# Side-chain replacements in a minibinder against a DinB family protein

The starting design was a helical minibinder of 94 residues, modelled against a DinB family protein from Paenibacillaceae.

Target sequence: MEKKNFQPQAINSEILLRHWLGAIKYRFMTAISETERNFAAFDAGYGVRTPIEIVCHISQLLQNCYSTISGSPHVRLESKGWYEEAARLFDKIEQLDQVILQCLPDQSVIETLVQGPLTDVTSHLGQLTMLRRLAGTPVSHINYSQAMI

Starting binder sequence: QYFFFANYDANKALKKIFKEVSDVLEDMKKNKNSKEDLKKLKKLYKQAKKLKDELLKKESNPLQKKEIKMMFHVIDGMVEDELEDVEDDDDDDD

Predicted structure:
Amino acid sequence: MEKKNFQPQAINSEILLRHWLGAIKYRFMTAISETERNFAAFDAGYGVRTPIEIVCHISQLLQNCYSTISGSPHVRLESKGWYEEAARLFDKIEQLDQVILQCLPDQSVIETLVQGPLTDVTSHLGQLTMLRRLAGTPVSHINYSQAMI
Amino acid sequence: QYFFFANYDANKALKKIFKEVSDVLEDMKKNKNSKEDLKKLKKLYKQAKKLKDELLKKESNPLQKKEIKMMFHVIDGMVEDELEDVEDDDDDDD
């Protein structure tokens, strides 16, 4: 028997997307917390991207989302050092958050971004935390549902 | 909602220092012998460290503490790498 605790309401896509970006930011901060420079090039073998390659790839996915929403041309990001890549990823999250505030796209565009690049970002963040464990520097246990974002 | 308000000034100040560090490092790539840039870089580092310590004392939110530490960690890593390179070059100067 279904409880009537939940009533379907119009979901504010802007608020939901911005909360998701906050969760991405939190997970990224966790995944790279207390890392040293040598983690950036950690080679897990088997064709797995290194942590710095993953971070750059995430930044590229976020940039692609920005370009899609803003209508700006595609930009291919150049590789940087570990700390510069981390700073860039934070900047790309902020940039995307601001363009969502300025011009939230139509639902079909939002669905594409959620289905593709934003989900890819989340998956790659999980890969980073797995690489922390494989490199012998595991992240501390975190209850993400209890995080204050 | 609280997190957006509680850290915006703090994070802005660290982001400003990060940008100033980035600008100095870019100038140092163009002008390898700039002792003024090294002095400015050291001053910015001290400011960032002091600001990080002050912000951590005031912040009770674990997520916001992580962001403060991470912002400083990035600045620290950028500055430390350049200082090592500059010291090597100083050894080569006559």

The binder lay with its third helix across the target, reaching from the target's Y26 and M148 at one end to R37 and Y83 at the other. Its first helix ran alongside, touching the target's A87 and E94. All structures and binding outcomes here were computed from models of the interface, not measured. Each trial was built on, and compared with, the best design so far, called the incumbent.

## Trial 1: F4Y and L63D

The binder's F4, in the first helix, had no steady target contact, while L63, in the third, packed against the target's Y26, M148 and I149. With both replaced, the complex was predicted to bind more tightly, and the variant became the incumbent.

Y4 rested against the target's K25. D63 still packed on Y26 and added hydrogen bonds to it and to the backbone of M148. The binder's N61 also reached M148, while F3 lost contact. Aspartate plausibly satisfied polar groups that leucine could not, although this trial could not divide the credit between the replacements.

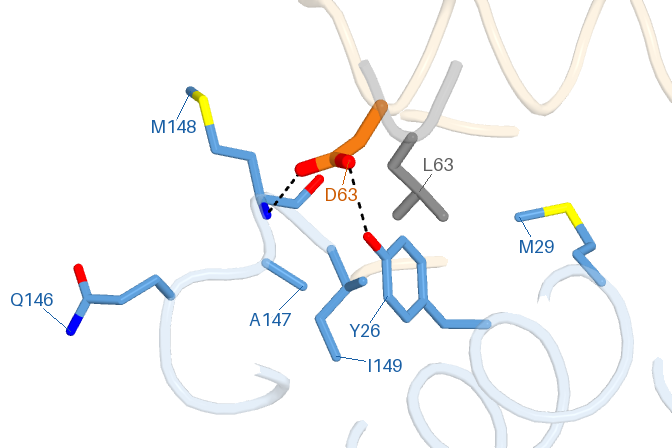
L63D near the target's Y26, M148 and I149, with the old side chain in gray, the new one in orange and target residues in blue. Here and below, any dashes link polar atoms that lie close in one sampled model; the text follows the consensus of the predictions, so the two can differ.

## Trial 2: E67R

The binder's E67, in the third helix, formed a salt bridge with the target's K25 and packed against M29. Arginine here was a probable large impairment. No reliable pose emerged, but reversing the charge would presumably have turned attraction to K25 into repulsion.

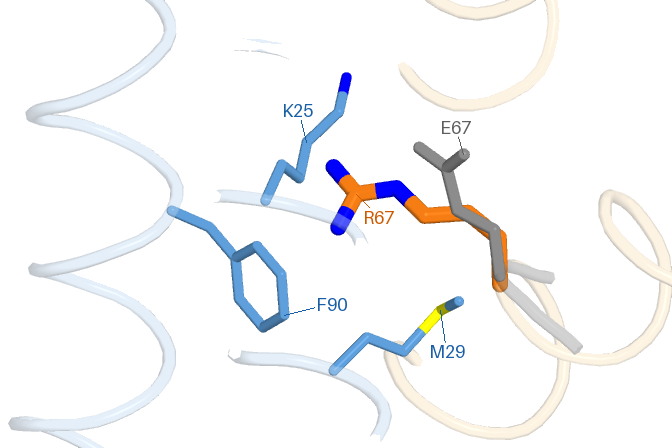
E67R with the target's K25, M29 and F90.

## Trial 3: E80F

Farther along that helix, the binder's E80 formed a salt bridge with the target's R37. Predicted binding under E80F was impaired, and the variant could not be placed with confidence. Either the lost charge or the bulky, nonpolar ring could have been responsible.

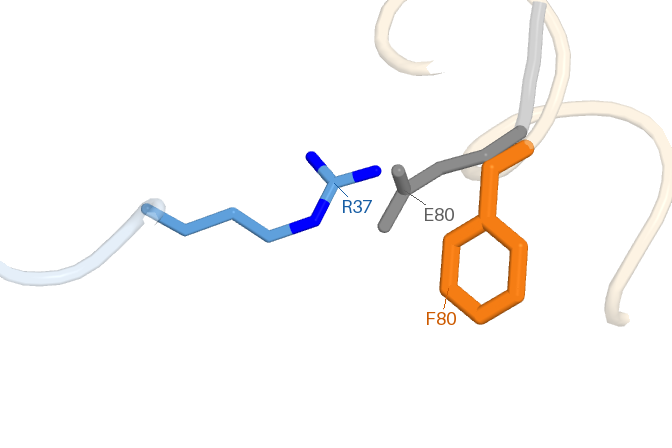
E80F beside the target's R37.

## Trial 4: E67K

Lysine replaced the binder glutamate that paired with the target's K25 and touched M29. The variant's computed affinity fell far below the incumbent's, and its position was uncertain. Lysine and arginine differ in shape, so their shared positive charge was the likelier cause.

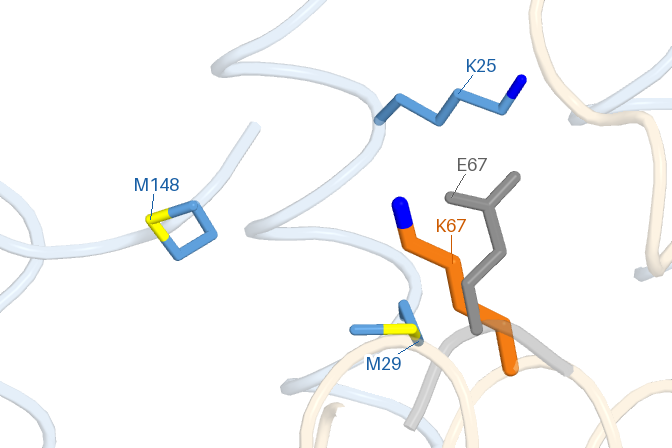
E67K with the target's K25, M29 and M148.

## Trial 5: D63E

The binder's D63 hydrogen-bonded to the target's Y26 and the M148 backbone. Swapping in glutamate gave a weaker predicted binder with no dependable pose. Since the charge was unchanged, the extra methylene may have carried the carboxylate past its partners.

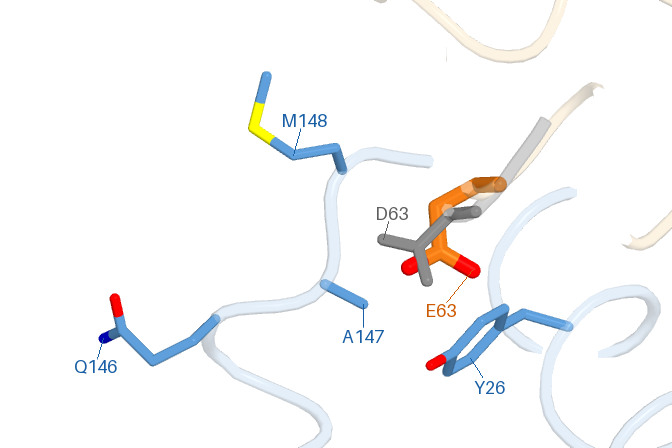
D63E with the target's Y26, Q146, A147 and M148.

## Trial 6: E80Q

Glutamine, similar in size but neutral, replaced the binder glutamate paired with the target's R37. After E80Q, the expected affinity was higher, and the replacement was carried forward.

Q80 made no steady target contact. Elsewhere, the binder's K29 gained a salt bridge with the target's E84, while the binder's K15 came near the like-charged target K25. A small resettling may have helped, though these contacts did not fully explain the gain. The salt bridge at position 80 appeared dispensable, which pointed to phenylalanine's bulk or nonpolar character as the problem in trial 3.

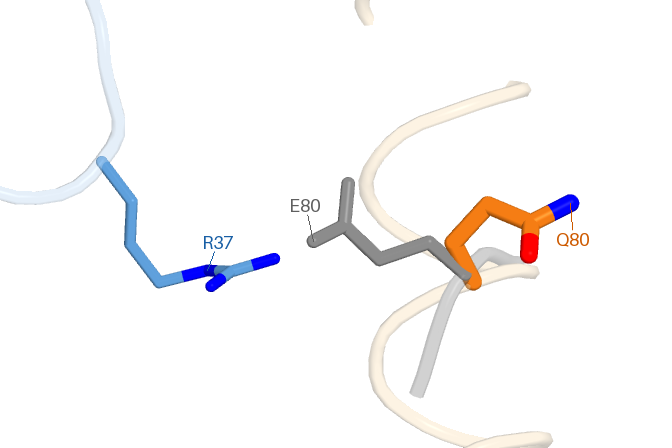
E80Q beside the target's R37.

## Trial 7: D81A

The neighbouring binder residue, D81, also formed a salt bridge with the target's R37. The complex with the D81A variant was predicted to bind far less tightly, and no convincing pose was found. With position 80 now neutral, alanine removed the remaining acidic partner of R37, which probably helped anchor this end of the helix.

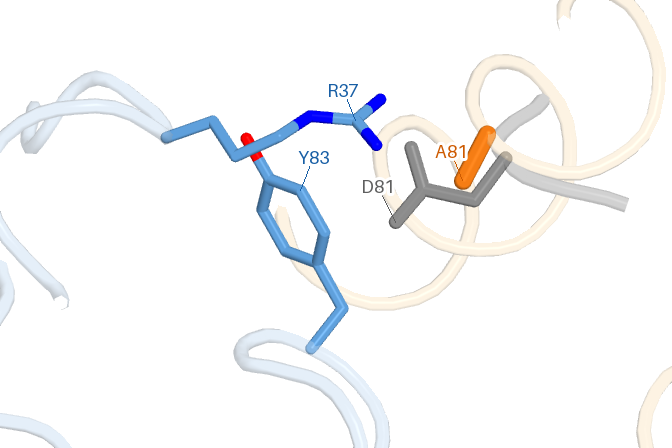
D81A with the target's R37 and Y83.

## Trial 8: K29N

The binder's K29, in the first helix, paired with the target's E84 while lying near the like-charged K80. K29N was a probable impairment. The shorter, neutral asparagine held no steady contact, suggesting that the salt bridge was worth more than relief from the nearby positive charge.

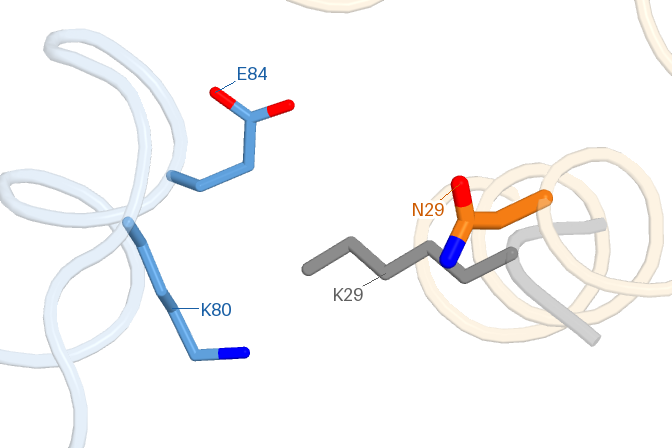
K29N with the target's K80 and E84.

## Trial 9: E67I

Isoleucine replaced the binder's E67, which packed on the target's K25 and M29 and paired with the charge of K25. Modelled binding was impaired. I67 only grazed the target's Y26 and M29, although the binder's D63 gained contact with A147 and its K66 with M29. The new packing apparently could not repay the lost salt bridge, but a neutral residue cost less than a positive one had.

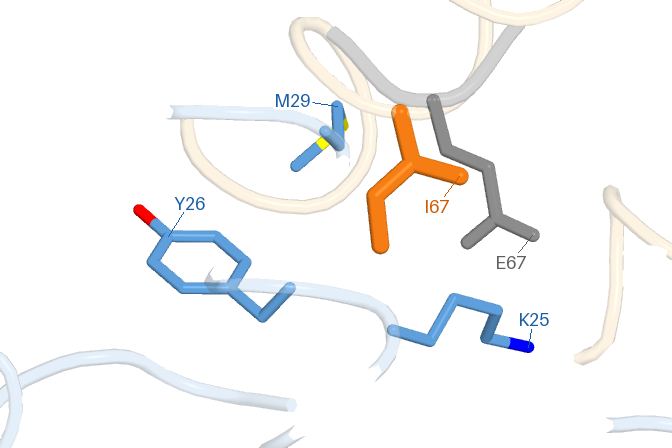
E67I with the target's K25, Y26 and M29.

## Trial 10: D63L

This replacement restored the binder's original leucine where aspartate hydrogen-bonded to the target's Y26 and M148. The variant's predicted affinity decreased greatly relative to the incumbent's.

L63 packed on the target's Y26, M148 and I149, but the hydrogen bonds vanished and the pose shifted. The binder's N61 lost the target's M148, and its V74 lost A86. Because Y4 remained, this trial isolated the value of D63, whose hydrogen bonds probably fixed the helix more precisely than nonpolar packing could.

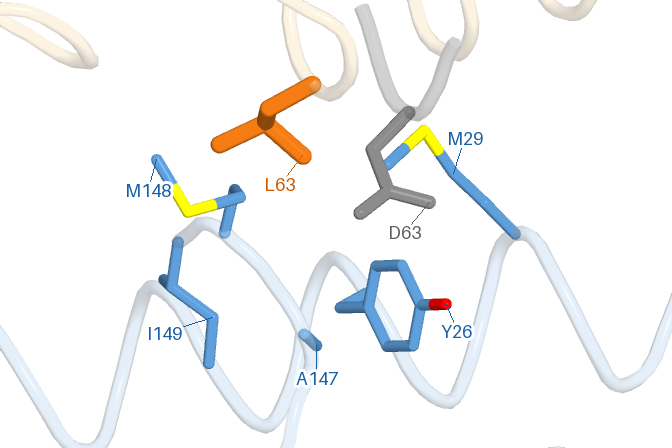
D63L with the target's Y26, M29, M148 and I149.

## Trial 11: G77D

The binder's G77, in the third helix, made only slight contact with the target's Y83. Swapping in aspartate gave a much weaker predicted binder that could not be positioned reliably. Glycine lets a helix approach closely, and there may have been no room for a charged side chain beside the aromatic ring.

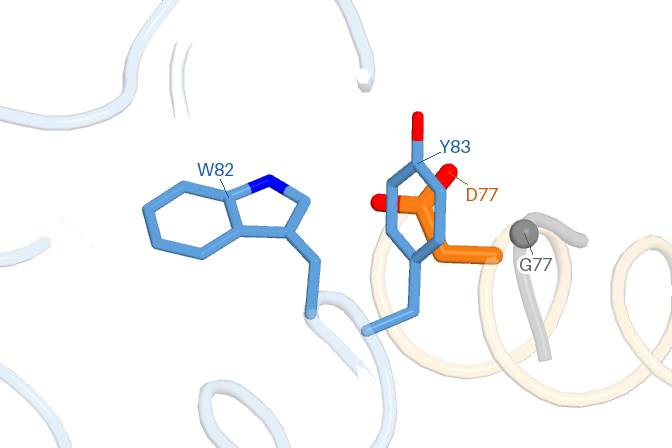
G77D, laid onto the earlier design's pose, with the target's W82 and Y83.

## Trial 12: K29L

Leucine replaced the binder lysine lying between the target's K80 and E84. After K29L, the computed affinity was far lower and the pose was unresolved. Like asparagine, leucine could not form the salt bridge, and its nonpolar surface may have suited these charged surroundings even less.

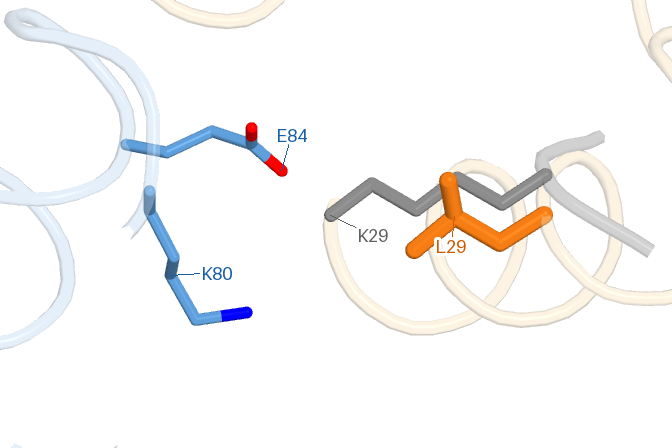
K29L, laid onto the earlier design's pose, with the target's K80 and E84.

## Trial 13: F18M

The binder's F18, in the first helix, packed against the target's F90. The complex with the F18M variant was predicted to bind far more tightly, making it the new incumbent. M18 kept the contact with F90 and also reached the target's A87. Its flexible chain probably followed this nonpolar surface better than a rigid ring.

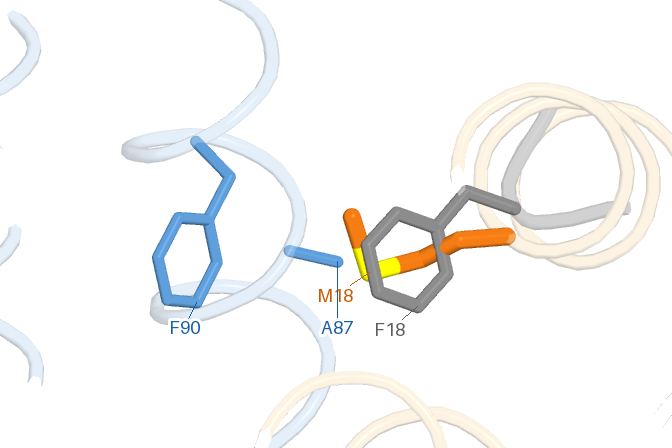
F18M with the target's A87 and F90.

## Trial 14: D63E and V74D

The binder's D63 hydrogen-bonded to the target's Y26 and M148, while V74, in the third helix, packed on the target's A86 and A87. Together the replacements were a probable large impairment, leaving no trustworthy pose. D63E had already been unfavorable alone. A carboxylate against the alanines may have added a penalty, but V74D was not tested separately.

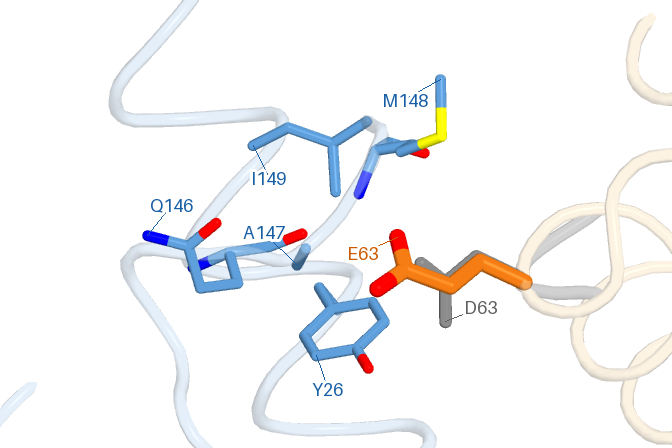
D63E, laid onto the earlier design's pose, with the target's Y26, M148 and I149.

## Trial 15: M78D

The binder's M78, in the third helix, packed against the target's Y83, E84 and A87. Predicted binding under M78D was severely impaired, with no well-defined placement. Aspartate would likely have lost much of that packing while bringing a negative charge close to E84.

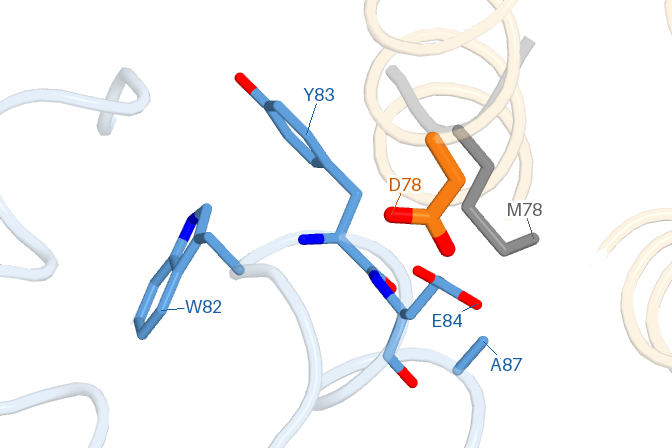
M78D, laid onto the earlier design's pose, with the target's Y83, E84 and A87.

## Trial 16: Y4W and E67Q

The binder's Y4 now only brushed the target's R18, while E67 retained its contacts with K25 and M29. The double variant's expected affinity decreased relative to the incumbent's. W4 packed on the target's M148, and Q67 kept M29 but lost K25. The missing salt bridge fitted the other results at position 67, although tryptophan's share could not be separated.

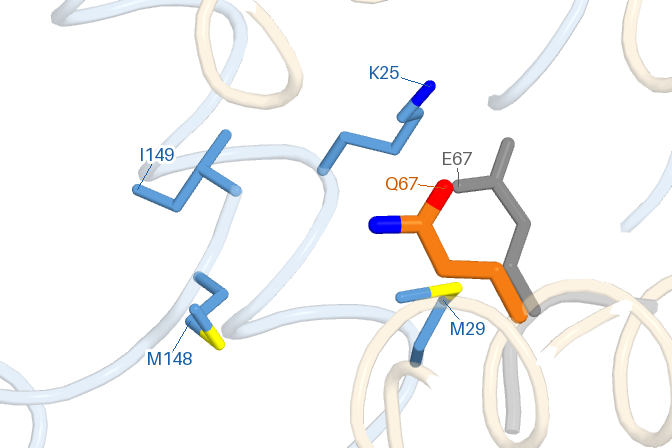
E67Q with the target's K25, M29, M148 and I149.

## Trial 17: F3L

The binder's F3, at the start of the first helix, no longer had a steady target contact. With leucine swapped in, the design was predicted to bind about as well as the incumbent, which was retained. L3 also stayed clear of the target, probably explaining the indifference.

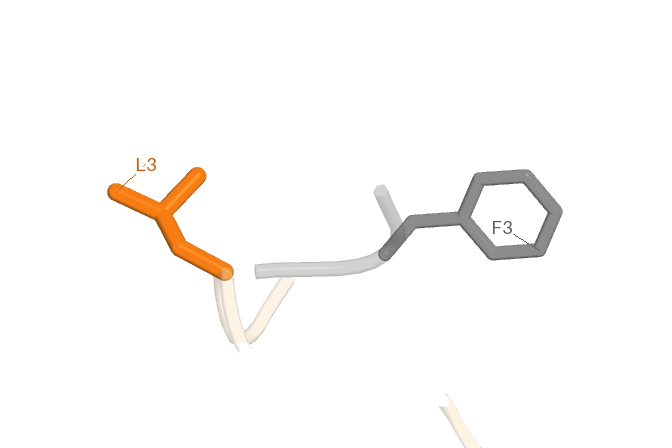
F3L, with the old binder laid onto the new pose and no target residue near enough to draw.

## Trial 18: Y8L and K40E

Neither the binder's Y8, in the first helix, nor K40, in the second, touched the target consistently. After both replacements, the computed affinity was about the same, and the incumbent stood. Neither new residue made steady contact, so both positions seemed to lie outside the interface.

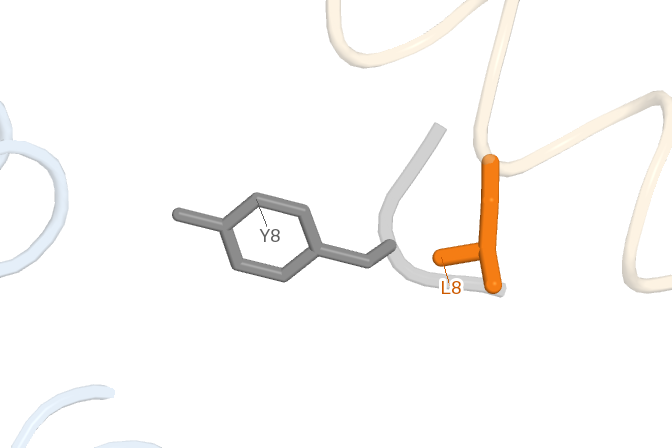
Y8L, with the old binder laid onto the new pose and no target residue near enough to draw.

## The final design

The best design came from trial 13 and carried F4Y, F18M, L63D and E80Q. It had a confidently modelled interface and was predicted to bind far better than the start.

Final binder sequence: QYFYFANYDANKALKKIMKEVSDVLEDMKKNKNSKEDLKKLKKLYKQAKKLKDELLKKESNPDQKKEIKMMFHVIDGMVQDELEDVEDDDDDDD

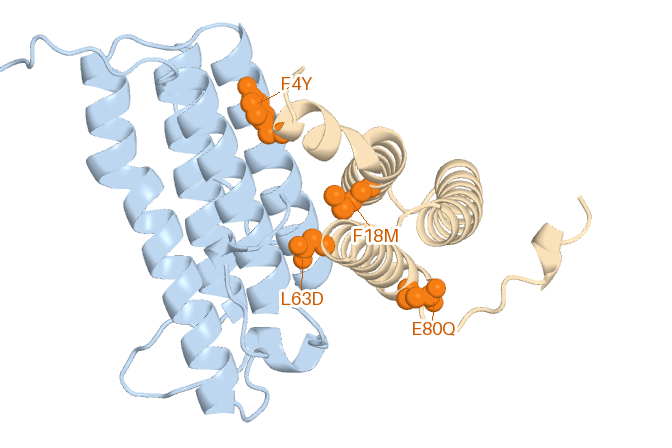
The final complex, with the target in pale blue, the binder in pale orange and side chains differing from the start as orange spheres.

## What this target wants from a binder

The predictions favored a nonpolar core flanked by well-placed polar groups. In the core, the binder's M18, V74 and M78 covered the target's Y83, A86, A87 and F90, with methionine preferred to phenylalanine at position 18. The binder's M70 and H73 also made contacts but were never varied.

Around that core, the models favored a short aspartate at binder position 63 for the target's Y26 and M148 backbone, glutamate at 67 for K25, aspartate at 81 for R37, and lysine at 29 for E84. Position 80 did best with neutral, polar glutamine, while positions 3, 8 and 40 tolerated the replacements tried.

The predictions argued against positive charge at binder position 67, a longer or nonpolar side chain at 63, phenylalanine at 80, and loss of charge at 29, 67 or 81. They also disfavored aspartate in place of G77 or M78, and possibly V74, where the binder's third helix lay against the target's Y83, A86 and A87.